# Shaping a nanobody against an OB-fold protein

The surface we are looking at was a largely aromatic and aliphatic patch, built from strands and bordered by loops and short helices. It belonged to an OB-fold domain-containing protein from an Alcaligenaceae bacterium, and the binder covering it was a nanobody.

Target sequence: MPENDLFQSDPYVVAHPRALPFWEASERDCLLLPRCTSCGNAHWYPRSFCPHCHAENIVWRKASGQGHIYASSALRWRGEQYIVAYITLEEGPVMLTNIVECSIEQAAIGEPVAVQFVRIGRGRKVPVFGLNSR

Starting nanobody: QVQLQESGGGLVQAGGSLRLSCAASGSTFEDLDFGWYRQAPGKQRELVAVIGFILIMYADSVKGRFTISRDNAKNTVYLQMDSLRPEDTAVYYCNAMDTGYPVREYWGQGTQVTVSS

A model of the two together, with the target as the first chain:
Amino acid sequence: MPENDLFQSDPYVVAHPRALPFWEASERDCLLLPRCTSCGNAHWYPRSFCPHCHAENIVWRKASGQGHIYASSALRWRGEQYIVAYITLEEGPVMLTNIVECSIEQAAIGEPVAVQFVRIGRGRKVPVFGLNSR
Amino acid sequence: QVQLQESGGGLVQAGGSLRLSCAASGSTFEDLDFGWYRQAPGKQRELVAVIGFILIMYADSVKGRFTISRDNAKNTVYLQMDSLRPEDTAVYYCNAMDTGYPVREYWGQGTQVTVSS
């Protein structure tokens, strides 16, 4: 399958085997986060222990895909503005990705955002965020 | 908890190359997002490149000339700067974001890059 070939060979997918469930879910437009079953907190990056309580009982759980902008910066690409942002997810963790389909002036700190998925080149799907409708 | 130390700046002729290094000490290096920022005299600090779990991105002005990378074995982030221009003259700062608990942001002290015409 063409999608399987592109996904399976993406360097980010190959290099991060612990994160495979994240990338598999992204191919299905689903955001997963690691969650500690001992303290209940979600975290980001994927790791073998909870950064909050150090327990090793980690599962992957579906996230709501909702959050708000923690910080953002504008970059220009061929005359267009692209937004790099840290997003505080509803579940707590902060994630670095893009905000799409808006200007930097619209992407203010605290603005609510929701996940959507885009394909990077011919490789993996990635979660990005858009402003919730106003 | 995390200390960042930049190195590799200096004076270079236009068209030349430099490699900046950012050595990180403290917490788990591979769980951090990293960025390079720069500030020219009289200008605001601007993002140059970022390397995160999900993506790597570059400012348009440096794309194709600069490469951000990380070496987890050496706890070091690099900015390879090729085809340098006088407009690249600035103090370059390393930034790290620990998105664990609590969320923490770290900055280095900066390293001067001067590109002569």

All structures and binding outcomes here were computed, not measured. Numbering runs sequentially along each chain and follows no antibody scheme. Each step mutated the best design so far, the incumbent, and was compared with it.

## Asp33 to Leu and Ile56 to Trp

Asp33 to Leu with Ile56 to Trp was predicted to weaken binding. The binder's Asp33, in CDR1, had hydrogen-bonded to target Tyr45 and lain against Tyr86 and Leu96, while its Ile56, in CDR2, had touched target Tyr12. The variant could not be placed reliably. Leucine cannot make a side-chain hydrogen bond and tryptophan needs more room, so either could have been responsible.

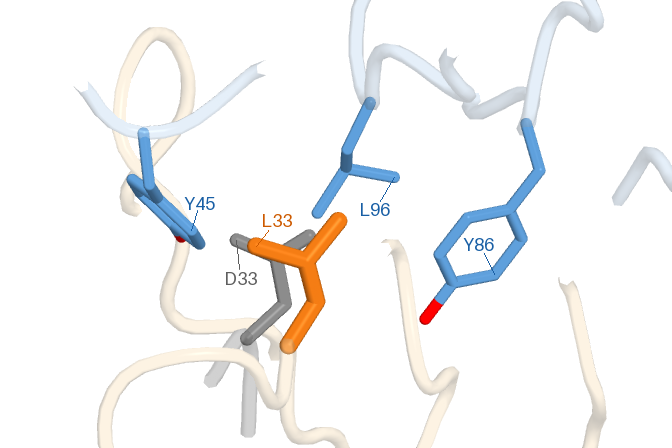
Asp33 to Leu beside target Tyr45, Tyr86 and Leu96, with the old side chain gray, the new one orange and target residues blue. The close-ups each come from a single predicted structure, whose polar contacts are dashed; some don't hold up in repeat predictions, and the text doesn't count them.

## Gly100 to Leu

Against the incumbent, Gly100 to Leu left predicted binding about the same. This CDR3 glycine had only grazed target Trp44, whereas leucine reached Pro51 and His52. Other contacts came and went, perhaps offsetting the added packing, and the mutation was not kept.

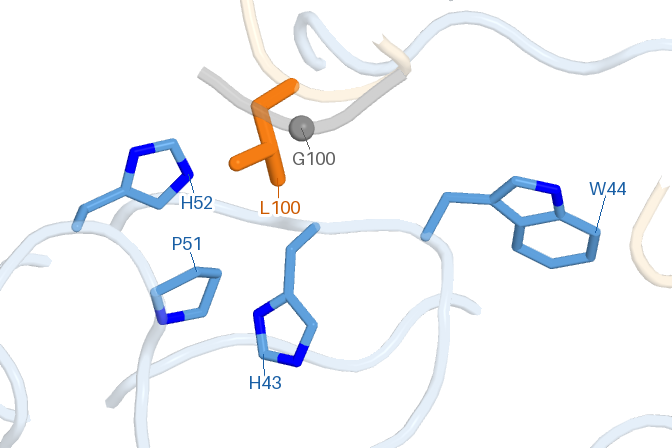
Gly100 to Leu near target Trp44, Pro51 and His52.

## Val103 to Pro

The computed best guess was that Val103 to Pro left binding essentially unchanged. Both CDR3 side chains rested on target Tyr70 and Val94, suggesting that either compact hydrocarbon would serve. Valine stayed.

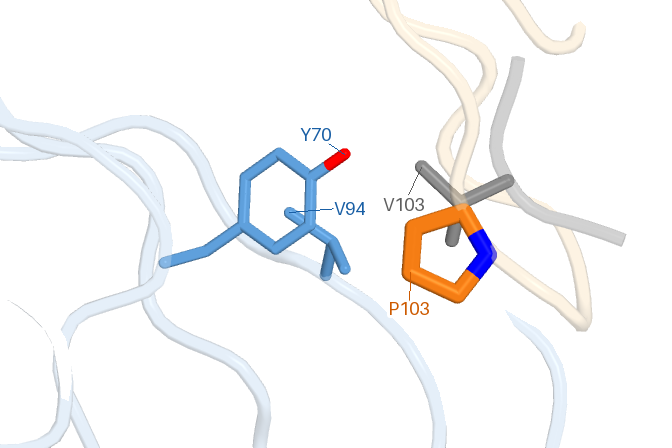
Val103 to Pro beside target Tyr70 and Val94.

## Asp31 to Ala, Leu32 to His and Leu55 to Phe

Asp31 to Ala, Leu32 to His and Leu55 to Phe together had little effect on predicted binding. CDR1 gave up its salt bridge to target Arg47 and a backbone hydrogen bond to Tyr45. In CDR2, leucine had touched target Thr97, and phenylalanine also reached Leu96 and Asn98. Gains and losses may have cancelled, and the incumbent stood.

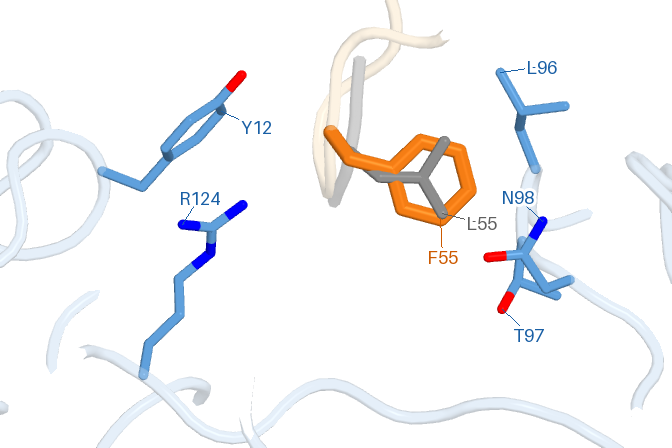
Leu55 to Phe near target Leu96, Thr97 and Asn98.

## Leu32 to Ser and Val50 to Ser

Leu32 to Ser with Val50 to Ser was predicted to make a poorer binder than the incumbent. The binder's Leu32 had bonded to target Tyr45 through its backbone, and its Val50, in CDR2, had skimmed target Val84 and Leu96. No trustworthy pose emerged. Those modest contacts explain little, though two small polar residues may have supported the loops less well.

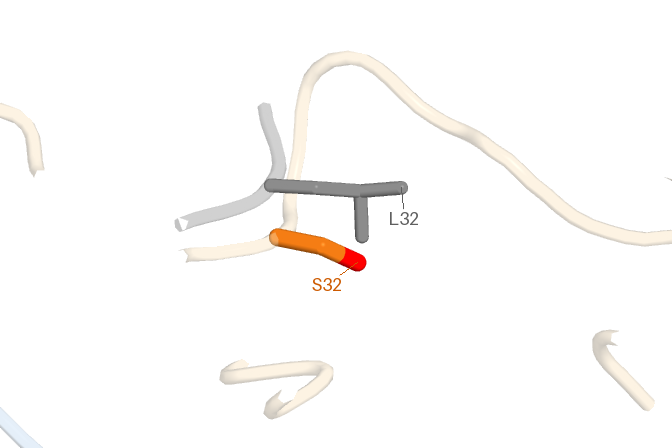
Leu32 to Ser, with no target residue near enough to draw.

## Asp33 to Arg, Met57 to Phe and Gly100 to Ser

The expectation was that Asp33 to Arg, Met57 to Phe and Gly100 to Ser greatly weakened binding. The binder's Met57, in CDR2, had nestled against target Leu75, Val84 and Asn98, and the new arrangement was uncertain. A rigid ring might fit there badly, or a long cation might not suit the aspartate's place by target Tyr45. The effects could not be separated.

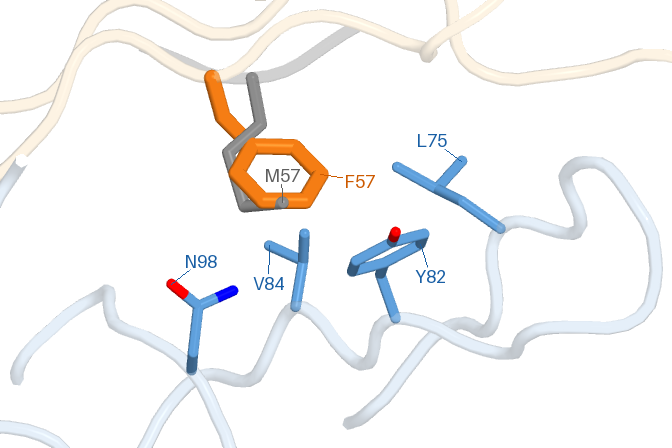
Met57 to Phe among target Leu75, Tyr82, Val84 and Asn98.

## Phe53 to Tyr

Phe53 to Tyr, on its own, weakened predicted binding. This CDR2 ring had sat among target His16, Ala19, Trp23, Trp44, Tyr45 and Pro46, and the variant had no dependable pose. Tyrosine adds only a hydroxyl, so I infer a snug, mostly nonpolar pocket with little welcome for a polar tip.

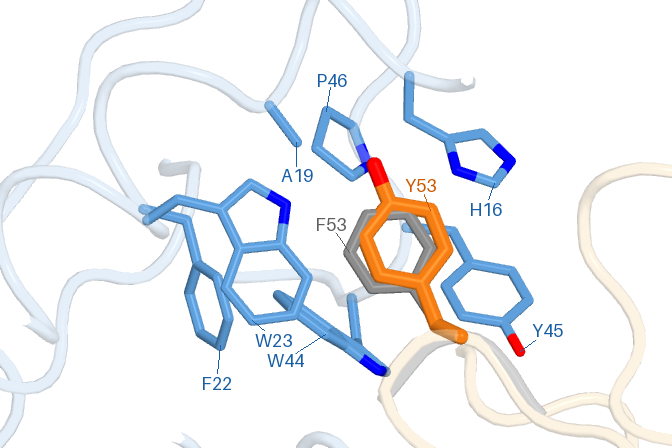
Phe53 to Tyr among target Ala19, Trp23, Trp44, Tyr45 and Pro46.

## Phe53 to Ile, Leu55 to Ser and Tyr101 to Asn

Compared with the incumbent, Phe53 to Ile, Leu55 to Ser and Tyr101 to Asn gave a much poorer predicted binder. The old residues had met the aromatic pocket, target Thr97 and, from CDR3, target His52, respectively. The new complex could not be modelled with confidence. Isoleucine lacks a flat aromatic face, which may have mattered, but all three mutations were suspects.

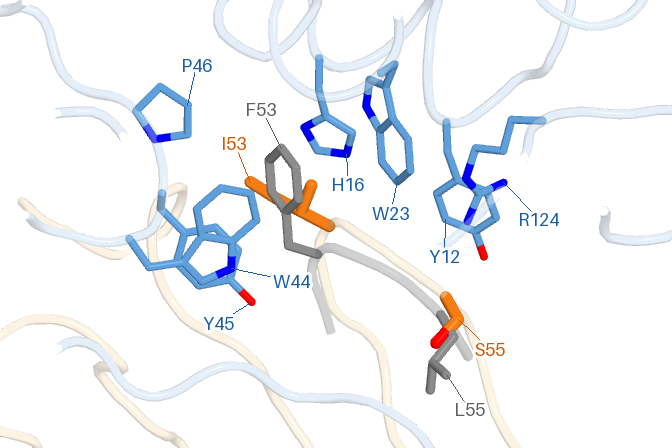
Phe53 to Ile and Leu55 to Ser near target Trp23, Trp44, Tyr45 and Arg124.

## Ile54 to Val

The forecast was that Ile54 to Val sharply weakened binding. This CDR2 isoleucine had lodged among target Phe22, Trp23, Trp44, Met95, Val126 and Pro127, its backbone bonded to Arg124. With valine there was no convincing pose. Only one carbon was removed, which suggests that this hydrophobic cavity needed to be filled closely.

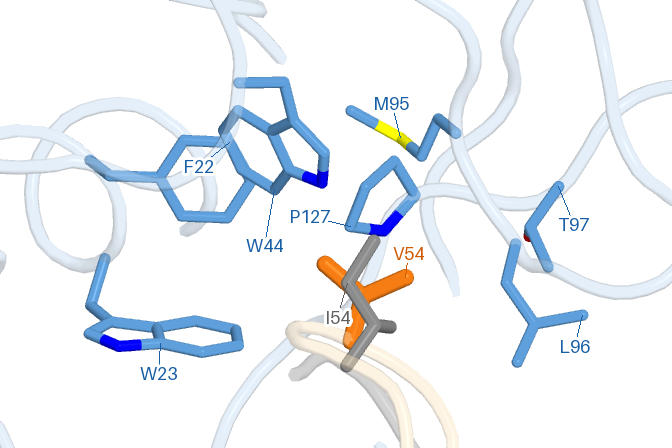
Ile54 to Val among target Phe22, Trp23, Trp44, Met95 and Pro127.

## Phe53 to Glu and Leu55 to Ser

Phe53 to Glu with Leu55 to Ser was predicted to weaken binding severely. The binder lost both the ring beside target Trp44 and the leucine on target Thr97, and its placement became uncertain. Burying a carboxylate among aromatics is usually costly, although the serine may have contributed.

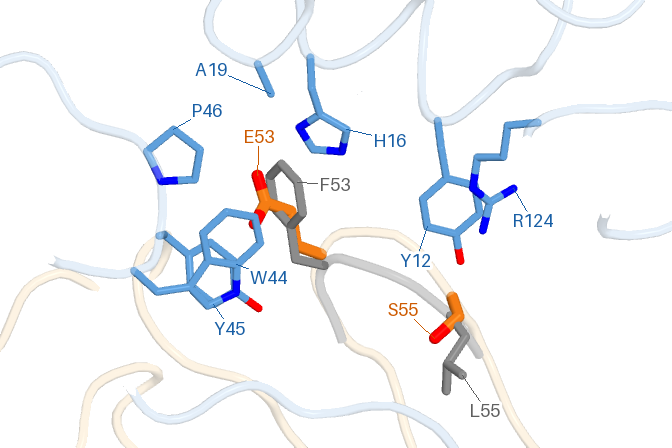
Phe53 to Glu and Leu55 to Ser, laid onto the earlier pose near target Trp44, Tyr45, Pro46 and Arg124.

## Leu55 to Asp

Leu55 to Asp was expected to leave a far poorer binder than the incumbent. Leucine's only steady partner had been target Thr97, yet the variant found no reliable pose. Since phenylalanine had been tolerated alongside other mutations, the position probably preferred a sizeable nonpolar side chain.

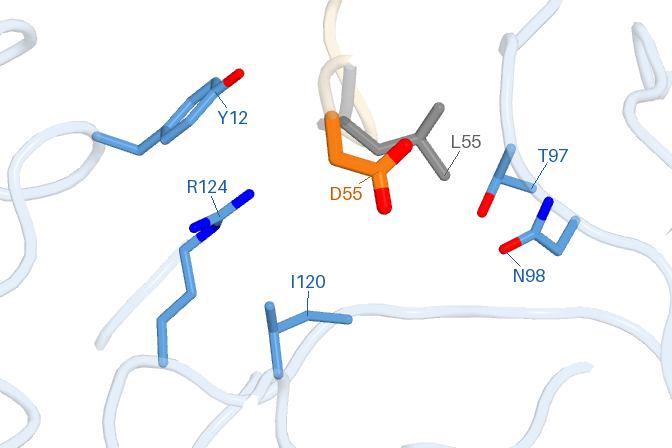
Leu55 to Asp, laid onto the earlier pose near target Thr97, Asn98 and Arg124.

## Phe34 to Val

The prediction was that Phe34 to Val strengthened binding, and this variant became the incumbent. Neither side chain at this CDR1 position touched the target consistently, so the contacts offer no explanation. A change in the nanobody's internal packing is one possibility.

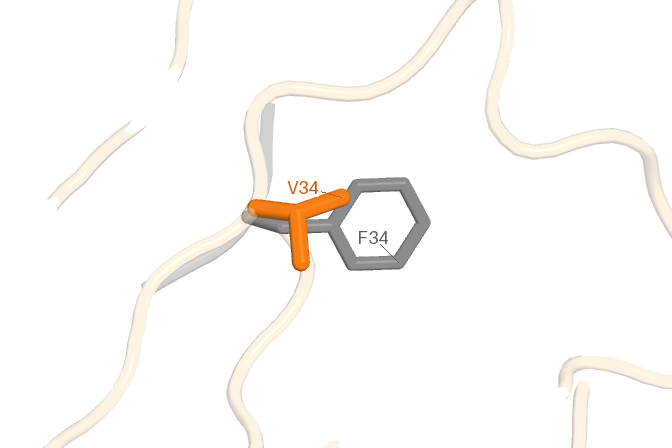
Phe34 to Val, with no target residue near enough to draw.

## Phe53 to Asp and Tyr58 to Leu

Phe53 to Asp with Tyr58 to Leu greatly weakened predicted binding, and no credible pose remained. The binder's Tyr58, in CDR2, had merely brushed target Leu75. I suspect the charge in the aromatic pocket mattered more, though this pair could not prove it.

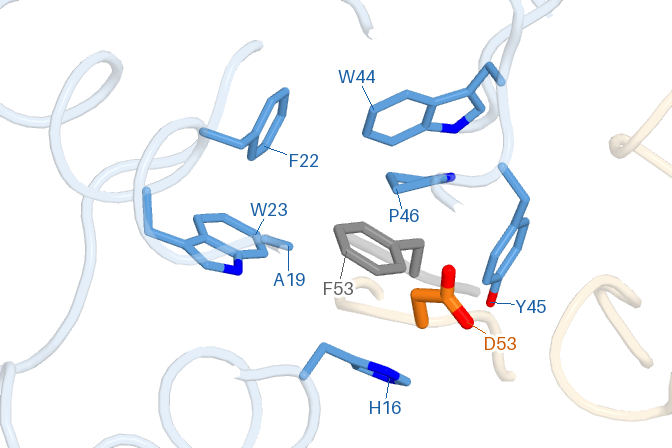
Phe53 to Asp, laid onto the earlier pose among target Trp23, Trp44, Tyr45 and Pro46.

## Gly52 to Asp, Ile56 to Met and Tyr58 to Leu

Against the incumbent, Gly52 to Asp, Ile56 to Met and Tyr58 to Leu were predicted to yield a much poorer binder. Where the CDR2 glycine had made only glancing contact, aspartate pressed on target Leu96. The methionine kept a backbone bond to target Tyr12 but lost isoleucine's packing there, and the leucine stayed peripheral. Charge against a nonpolar surface and looser packing were both plausible costs.

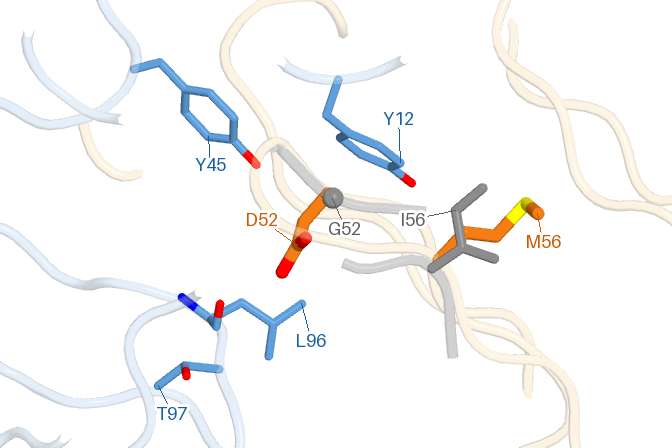
Gly52 to Asp and Ile56 to Met near target Tyr12, Tyr45, Leu96 and Thr97.

## Tyr58 to Glu and Tyr101 to Gln

The modelled verdict was that Tyr58 to Glu with Tyr101 to Gln strengthened binding, and both were carried forward. The glutamate only skirted target Leu75, Arg76 and Trp77, while the glutamine touched target His52 as tyrosine had. Elsewhere, the binder's Asp33 gained hydrogen bonds to target Trp44 and the Leu96 backbone. The benefit may have been indirect, and neither mutation could claim it alone.

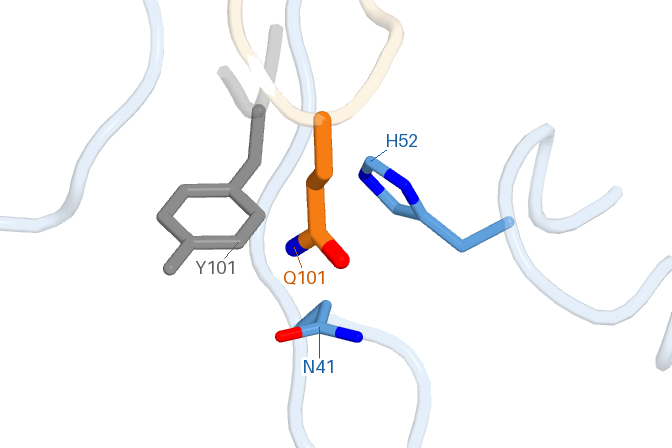
Tyr101 to Gln near target Asn41 and His52, with the old binder laid onto the new pose.

## Asp31 to Met, Asp33 to Glu and Gly100 to Leu

Asp31 to Met, Asp33 to Glu and Gly100 to Leu improved predicted binding, giving a new incumbent. The methionine dropped aspartate's contacts with target Tyr45 and Arg47, but the binder's Glu30 formed a salt bridge with that arginine. Glu33 kept the bonds to target Trp44 and Leu96, adding packing on Tyr45 and a backbone hydrogen bond to Tyr86. The new leucine again reached target Pro51 and His52.

The longer acid may have fitted its polar partners better. Still, the credit belonged to the set, and the leucine had been neutral alone in an earlier background.

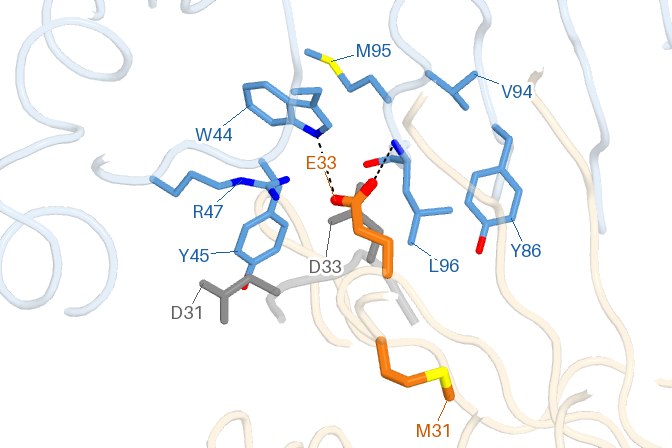
Asp33 to Glu and Asp31 to Met near target Trp44, Tyr45, Arg47, Tyr86 and Leu96.

## Val50 to Leu, Ile56 to Tyr and Leu100 to Asp

Val50 to Leu, Ile56 to Tyr and Leu100 to Asp left a poorer predicted binder, so the incumbent stayed. The new leucine kept target Val84 but lost Leu96, and the tyrosine still touched target Tyr12. The aspartate left target Pro51 and His52 for His43, a hydrogen bond to the Trp44 backbone and a salt bridge with Arg47. These polar gains apparently did not repay the combined changes in packing.

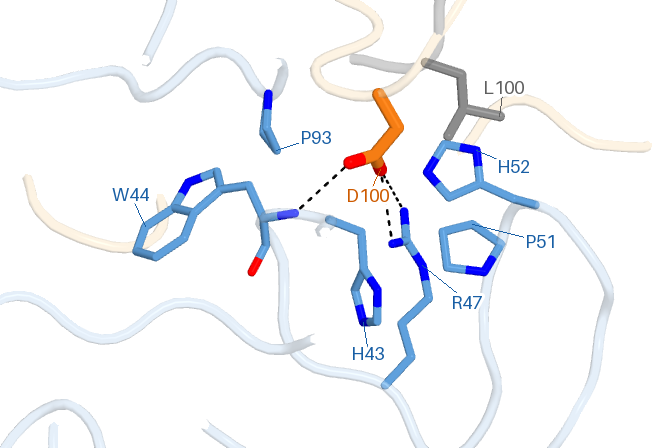
Leu100 to Asp near target His43, Trp44, Arg47, Pro51 and His52.

## What this target wanted

The best design carried Asp31 to Met, Asp33 to Glu, Phe34 to Val, Tyr58 to Glu, Gly100 to Leu and Tyr101 to Gln. It was predicted to bind far better than the start, with a confidently modelled interface.

Final nanobody: QVQLQESGGGLVQAGGSLRLSCAASGSTFEMLEVGWYRQAPGKQRELVAVIGFILIMEADSVKGRFTISRDNAKNTVYLQMDSLRPEDTAVYYCNAMDTLQPVREYWGQGTQVTVSS

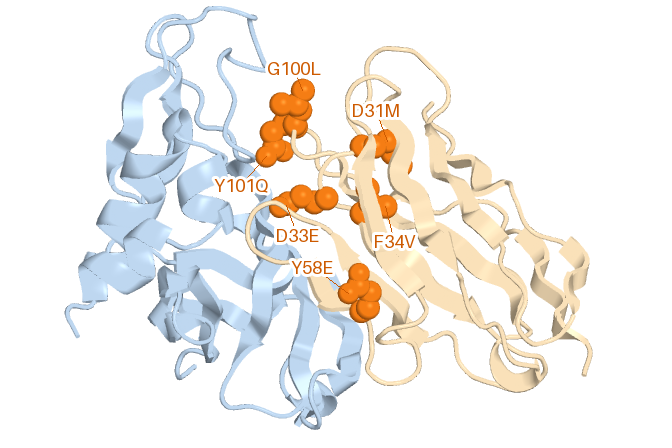
The final complex, with the target pale blue, the binder pale orange and side chains that differ from the start as orange spheres.

The predictions favored a closely fitted hydrophobic CDR2: the binder's Phe53 and Ile54 in the pockets around target Trp44, with a large nonpolar residue at binder position 55. In CDR1 they favored an acid at position 33, hydrogen-bonded to target Trp44 and the Leu96 backbone, and valine at position 34, away from the interface.

Around that center, the best model placed binder Glu30 by target Arg47, binder Leu47 and Met57 on target Leu75, and binder Asp60 along the target backbone from Arg76 to Gly79. In CDR3, Leu100 covered target Pro51 and His52, and binder position 103 accepted valine or proline. Polar residues suited binder positions 58 and 101, at least as a pair.

Above all, the predictions argued against adding polarity at binder position 53, shortening position 54 or putting an acid at position 55.